A nanobody against a Bacteroidales polyketide cyclase

The starting design is a 118-residue nanobody that sits against a helical, aromatic stretch of a polyketide cyclase from Bacteroidales.

Target, possibly one domain of the protein: MDKQIKSTICATLNCNIQTVWKVVTSLNDYSWRSDIVSISFSDKRHFTERNSDDIITHFIVRVFEPYSQYSFDLDNKNLYGTWTGYFKQVDTKTEIKFIEMISVKKWWLYPFAKWYLKKQQKQYVSDLQRKCERYE

Starting nanobody: QVQLQESGGGLVQAGGSLRLSCAASGTTSIIDVMGWYRQAPGKERELVAGIPSDGSTIYADSVKSRFTISRDNAKNTVYLQMNSLKPEDTAVYYCAAIIFRGGPRIYWGQGTQVTVSS

Predicted starting complex, target first:
Amino acid sequence: MDKQIKSTICATLNCNIQTVWKVVTSLNDYSWRSDIVSISFSDKRHFTERNSDDIITHFIVRVFEPYSQYSFDLDNKNLYGTWTGYFKQVDTKTEIKFIEMISVKKWWLYPFAKWYLKKQQKQYVSDLQRKCERYE
Amino acid sequence: QVQLQESGGGLVQAGGSLRLSCAASGTTSIIDVMGWYRQAPGKERELVAGIPSDGSTIYADSVKSRFTISRDNAKNTVYLQMNSLKPEDTAVYYCAAIIFRGGPRIYWGQGTQVTVSS
Repeated sequence: MDKQIKSTICATLNCNIQTVWKVVTSLNDYSWRSDIVSISFSDKRHFTERNSDDIITHFIVRVFEPYSQYSFDLDNKNLYGTWTGYFKQVDTKTEIKFIEMISVKKWWLYPFAKWYLKKQQKQYVSDLQRKCERYE
Repeated sequence: QVQLQESGGGLVQAGGSLRLSCAASGTTSIIDVMGWYRQAPGKERELVAGIPSDGSTIYADSVKSRFTISRDNAKNTVYLQMNSLKPEDTAVYYCAAIIFRGGPRIYWGQGTQVTVSS
């Protein structure tokens, strides 16, 4: 029924790992994200994102290892799966590796799902890089 | 809001060629993927070929090397060159536009009949 797609993005950010971790894991400061309108949460393990077209994605945090690994399940009307982020300090910079393992709920989307995920990952990393440049 | 107009279908003998065109209107948004799906009698609609805005191409295995998809982003138009047609290619061909902004949405054309006789 739902086929799974893996998409991975790697980047080096011009921020120390404490800053990158704070930016990525913050539920209160999401102004740097170009793809969402708001985040609502009841606790640090369960939160939701709303995008500009009122699509709500539900998240459940599975791994929270500061400055090392952050992972969560995600689910919305179009797809569900897992997001995993790995973080490593290298000199004054941070290397990241973000992995999504996604099952697509819409049959017509499946042939393009990897392209869609890559586009979303690139936007996320671009926003993150921009945020990091403001911190230097 | 997106309107899709297909053209180029018809009757052709096996081994022949057809070229389908589809123009999109009614949007100023970038169309992320344009493509062609088809539906034969008694079967489910299936992807034939798709072309994301970056020009990469995706083909169903059954049409690889025989069909070529292309797009003109300035005209919001997608083309499907169909060569070496087989009777099993007989179907209604639907133009499709997929927009990812605000969550994936698909818009369909009304379809154009392609009939391949033996």

Residues are numbered sequentially along each chain, not by an antibody scheme. The nanobody's framework residues Tyr37, Arg45 and Leu47 cover the target's Trp107, Trp108, Pro111 and Phe112. CDR2 meets the target's Trp115, CDR1 pairs Asp32 with its Lys119, and CDR3 reaches across its Leu109 and Tyr116 toward the loop residues Asp53 and Asn78.

All structures and effects here are computational predictions, and none has been confirmed by experiment. Each mutant is made from, and compared with, the best design so far, called the parent.

G50P makes the modelled interaction much weaker. In CDR2, Gly50 only grazes the target's Phe112, whereas proline packs against it. Binder Ile58 loses Phe112, however, and Tyr37 trades its packing on the target's Trp108 for Phe112, suggesting that the rigid ring disturbs an existing fit.

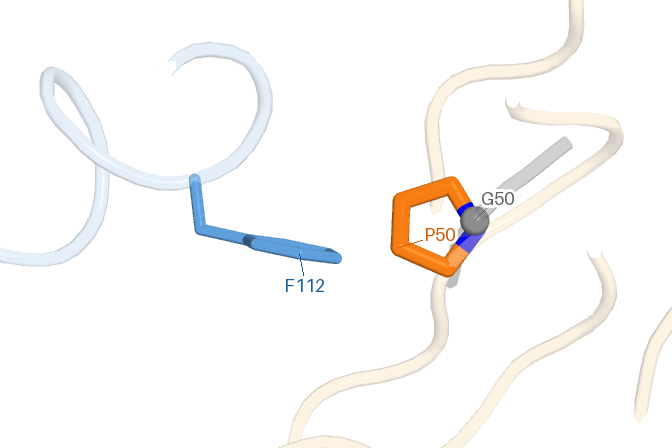
G50P beside the target's Phe112, with the old side chain gray, the new one orange and target residues blue. Here and below, any dashes link polar atoms that lie close in one sampled model; only those that persist from model to model count as bonds in the text.

I106V leaves the predicted interaction about the same. Either side chain at this CDR3 position packs on the target's Trp108, and with valine the binder's own Trp108 joins in. The parent keeps isoleucine.

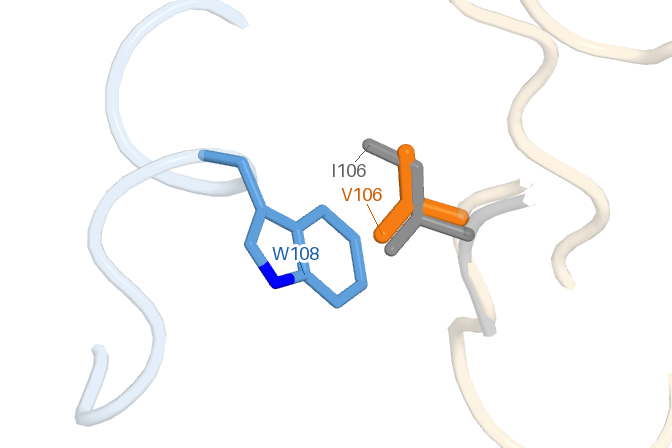
I106V beside the target's Trp108.

For S56N/G102S/R105N the predicted effect is positive, and this mutant becomes the parent. In CDR3, Arg105 only brushed the target's Trp108, but asparagine hydrogen-bonds to it and to Asn78 while packing on Asn78 and Leu109. The backbone at binder position 102 switches its hydrogen bond from the target's Asp53 to Asn78. Binder Phe100 also gains a backbone bond to Asn78, and its ring leaves Trp115 for Phe112 and Ala113. In CDR2, Ser56 hardly reached the target and Asn56 makes no lasting contact. The new polar network plausibly explains the gain, though no single change can take the credit.

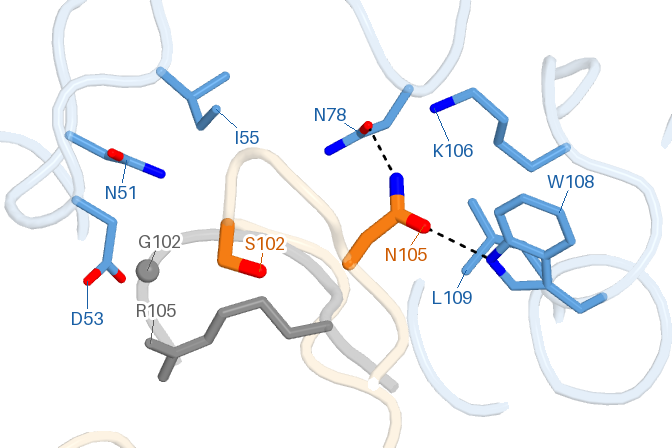
R105N and G102S with target residues including Asp53, Asn78, Trp108 and Leu109.

With D32Y the modelled interaction gets weaker. Tyrosine packs on the target's Trp115 as aspartate does, but being uncharged it cannot keep the salt bridge to Lys119. Binder Phe100 also loses its hold on Asn78, Phe112 and Ala113, so the cost may extend beyond the ion pair.

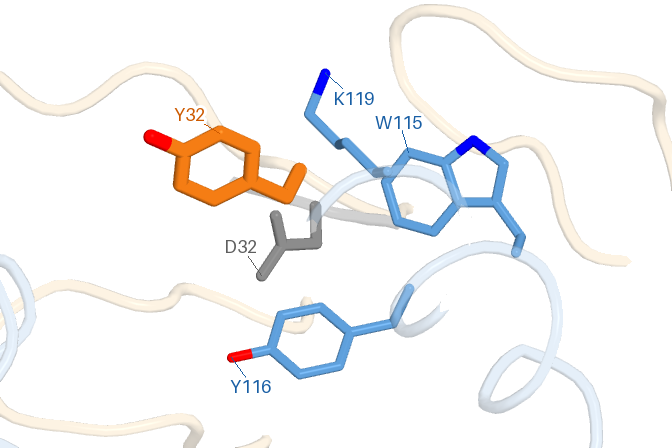
D32Y with the target's Trp115, Tyr116 and Lys119.

S53R has a negative predicted effect. Ser53 in CDR2 lies at the fringe of the target's Trp115 and Lys119, and arginine brings a positive charge close to that lysine. Repulsion is the likely cause, and the binder's Ser102 also loses its backbone bond to Asn78.

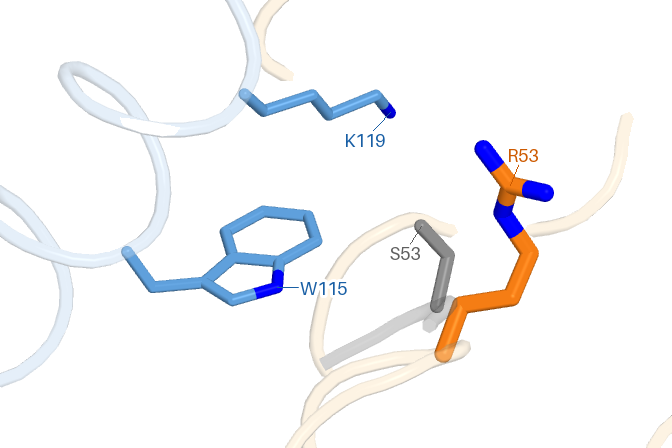
S53R near the target's Trp115 and Lys119.

R101A strengthens the modelled interaction and is carried forward. The long CDR3 arginine skims the target's Asn51, Asp53, Ile55, Asn78 and Tyr116 without engaging them. With alanine, the backbone hydrogen-bonds to Asn51, perhaps because a small side chain lets the loop settle closer.

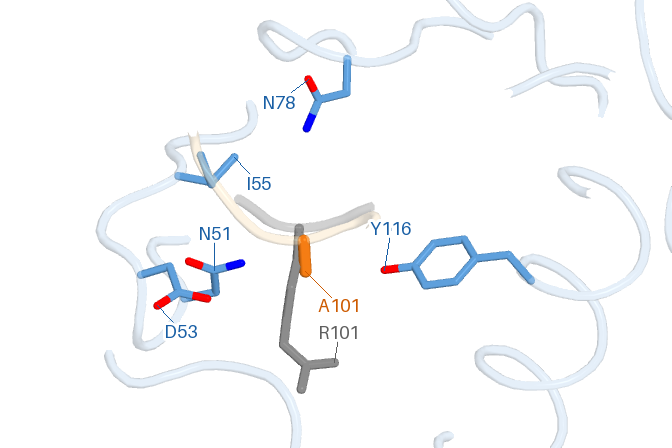
R101A among the target's Asn51, Asp53, Ile55, Asn78 and Tyr116.

The predicted effect of F100D is strongly negative. The CDR3 phenylalanine fills a hydrophobic patch formed by the target's Leu109, Phe112, Ala113 and Tyr116. Aspartate keeps only Tyr116 and puts a negative charge near the target's Asp53. The nanobody shifts, and binder residues 100, 101 and 105 lose their hydrogen bonds, suggesting that the ring anchors the loop.

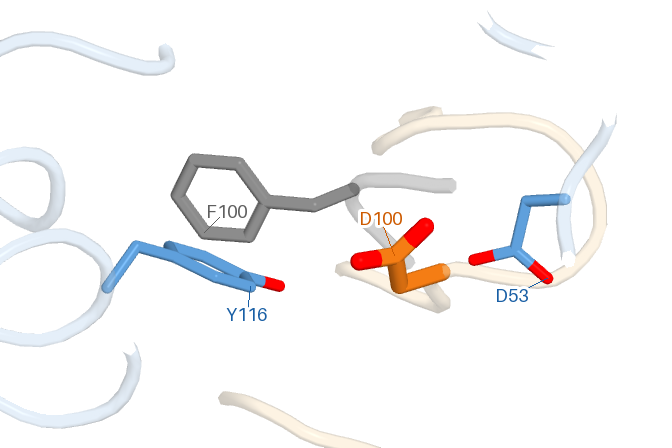
F100D with the target's Asp53 and Tyr116, the old binder superposed on the new pose.

I106V, made on the current parent, gives a stronger modelled interaction and is kept. As before, valine preserves isoleucine's packing on the target's Trp108, and the binder's Trp108 gains contact with it. The contacts do not explain why the same change helps now, though the loop around it has changed.

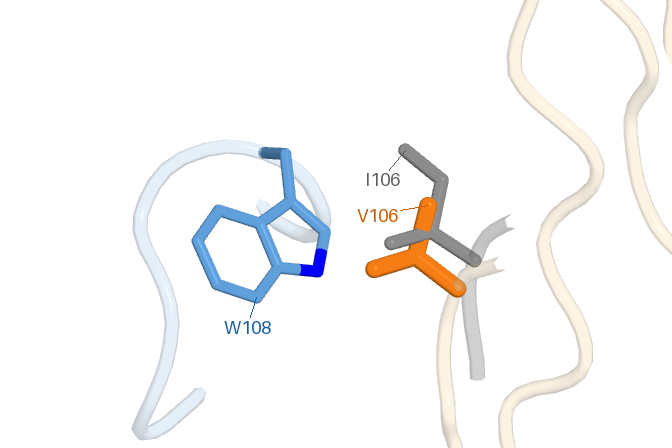
I106V against the target's Trp108.

N105M weakens the modelled interaction sharply. Methionine still packs on the target's Asn78 and Leu109, but lacks the amide that hydrogen-bonds to Asn78 and Trp108. Binder Ser102 also lets go of Asp53 and Asn78. Packing alone appears insufficient here, which supports a real role for the asparagine.

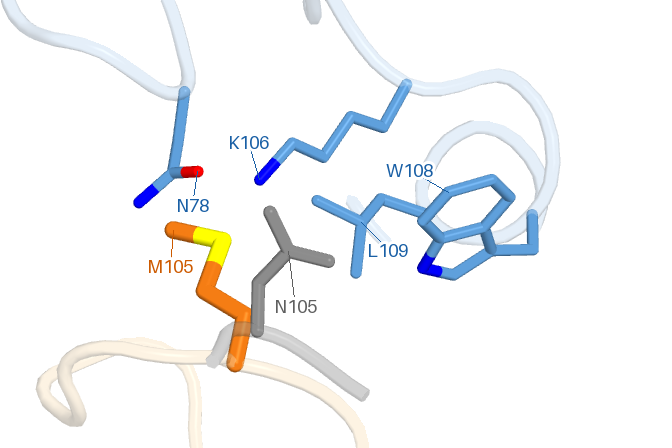
N105M with the target's Asn78, Lys106, Trp108 and Leu109.

P52I/D54F/I98W has a large negative predicted effect. In CDR2, isoleucine retains proline's packing on the target's Trp115, while phenylalanine forfeits aspartate's hydrogen bond to it and finds no stable partner. In CDR3, Ile98 touched Phe112, and tryptophan spreads onto Leu109, Ala113 and Tyr116 too, the patch used by binder Phe100. The nanobody moves and CDR1 loses its packing on Trp115. Crowding is plausible, but the blame cannot be divided among the changes.

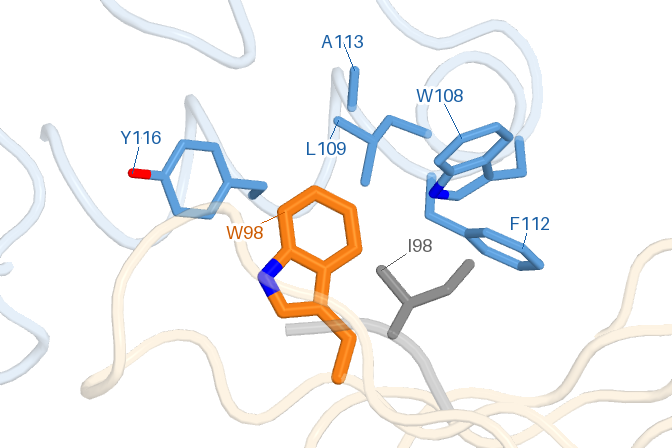
I98W among the target's Trp108, Leu109, Phe112, Ala113 and Tyr116.

With D32F/F100A/S102G the modelled interaction becomes far weaker. No reliable placement of the nanobody emerges, so new contacts cannot be read. The mutant removes the charge that pairs with the target's Lys119, the ring on its hydrophobic patch and the serine against its Asp53, and any of these losses may contribute.

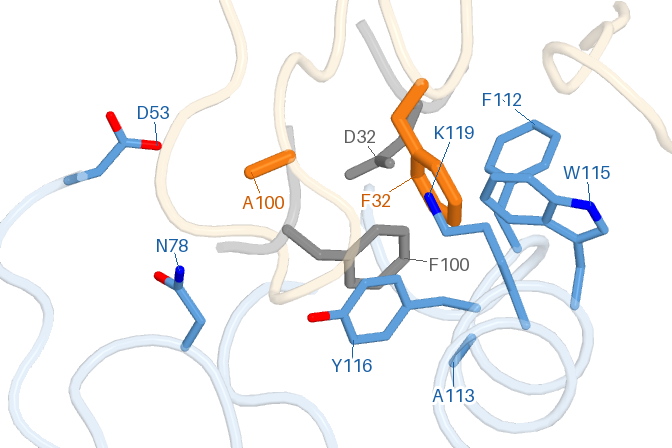
F100A and D32F superposed on the parent's pose, with target residues including Asn78, Phe112, Tyr116 and Lys119.

D32R is strongly negative in the prediction. Reversing the charge gives up the target's Trp115 and Lys119 for a salt bridge with its Asp53. Binder Asp54 takes over Lys119 but loses its hydrogen bond to Trp115, and binder Phe100 loses Asn78 and Leu109. The new ion pairs apparently cannot make up for the disruption.

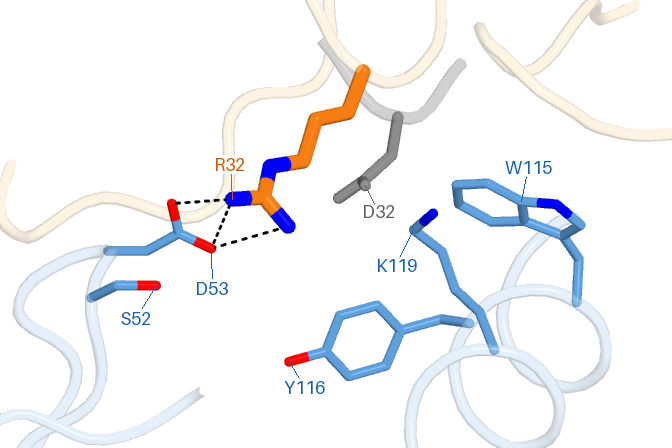
D32R with the target's Ser52, Asp53, Trp115, Tyr116 and Lys119.

The modelled interaction gets much weaker with P52E. Glutamate keeps proline's contact with the target's Trp115 and adds a salt bridge to Lys119. Yet the binding position shifts, binder Asp32 loses its packing on Trp115, and Asp54 and Phe100 lose their hydrogen bonds. Proline may be holding CDR2 in shape, since the isoleucine-containing mutant shifts too.

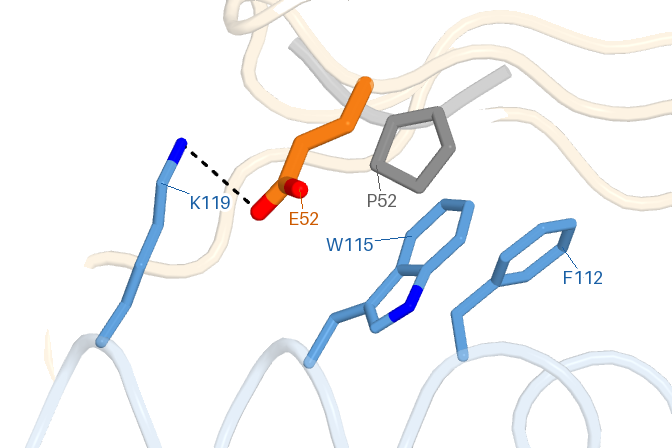
P52E with the target's Phe112, Trp115 and Lys119.

D32P also has a strongly negative predicted effect. Proline stays on the target's Trp115 but drops the salt bridge to Lys119, and binder Asp54 again steps in without rescuing the design. As with tyrosine and arginine, binder Phe100 loses its bond to Asn78, suggesting that Asp32 also helps to position CDR3.

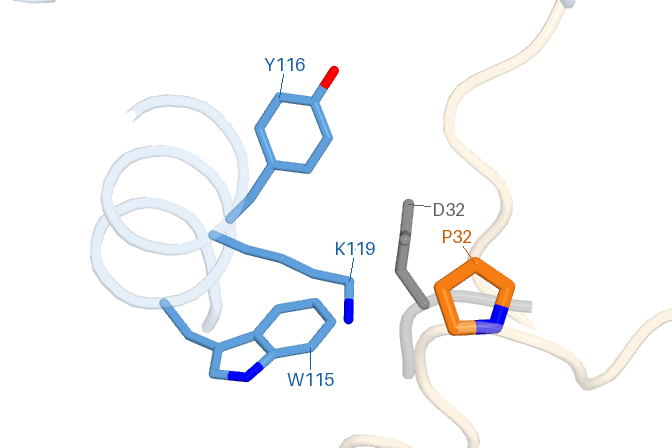
D32P with the target's Trp115, Tyr116 and Lys119.

I98V makes the modelled interaction weaker. Isoleucine packs on the target's Phe112, while valine, one carbon smaller, falls short and only brushes Leu109. Binder Ser102 also comes away from the target's Asp53. The site seems to need isoleucine's reach.

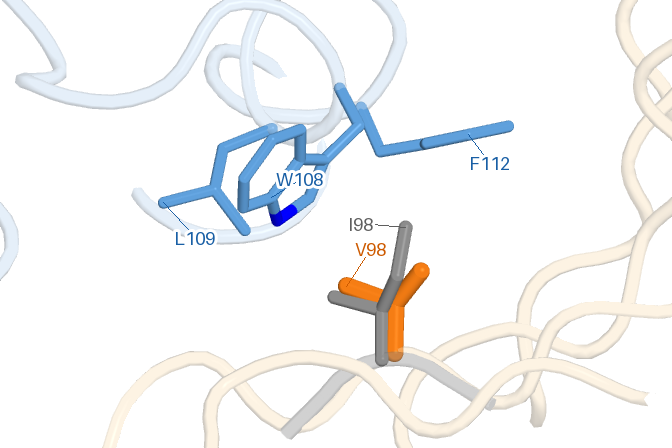
I98V near the target's Trp108, Leu109 and Phe112.

For S53D the predicted effect is neutral. Aspartate packs on the target's Trp115, which serine only skims, while binder Ser102 loses its packing on the target's Asp53. This edge position seems to tolerate a negative charge better than a positive one, but the parent keeps serine.

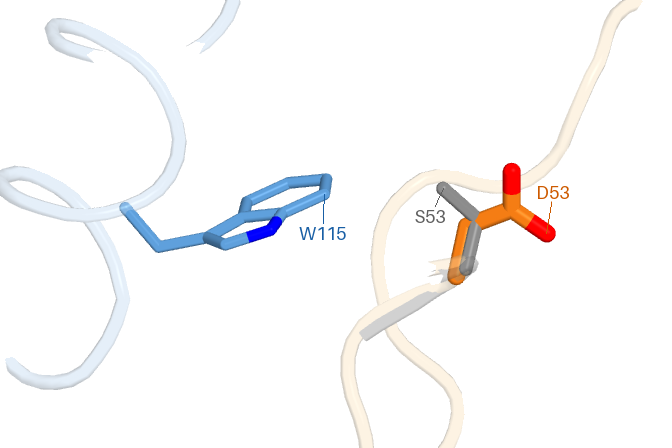
S53D beside the target's Trp115.

The best design carries S56N/R101A/G102S/R105N/I106V. Its modelled interaction is much stronger than that of the start, and its interface is predicted with confidence.

Final nanobody: QVQLQESGGGLVQAGGSLRLSCAASGTTSIIDVMGWYRQAPGKERELVAGIPSDGNTIYADSVKSRFTISRDNAKNTVYLQMNSLKPEDTAVYYCAAIIFASGPNVYWGQGTQVTVSS

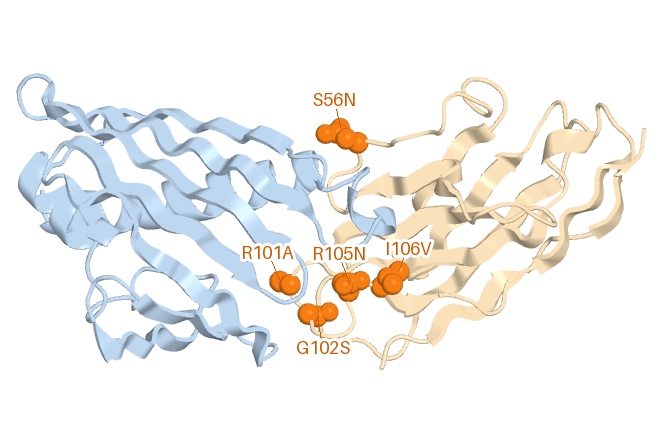
The final complex, with the target pale blue, the binder pale orange and side chains that differ from the start as orange spheres.

The predictions favor a binder that covers the target's aromatic helical surface and secures its edges with polar contacts. On the binder, that means an aromatic ring at 100 against the hydrophobic patch, isoleucine at 98 on the target's Phe112, and valine at 106 on its Trp108. At one edge, binder Asp32 pairs with Lys119, while Pro52 and Asp54 hold Trp115. At the other, a small residue at 101 and asparagine at 105 accompany CDR3 hydrogen bonds to the target's Asn51, Lys77, Asn78 and Trp108. Framework Tyr37, Arg45 and Leu47 remain in the interface, though their importance is untested.

The predictions disfavor replacing binder Asp32, or introducing proline at 50, glutamate at 52, a positive charge at 53, a shorter side chain at 98, an acid at 100 or a nonpolar residue at 105. Extra packing or a new salt bridge is not expected to help when it costs CDR3 its hydrogen bonds to the target's Asn78.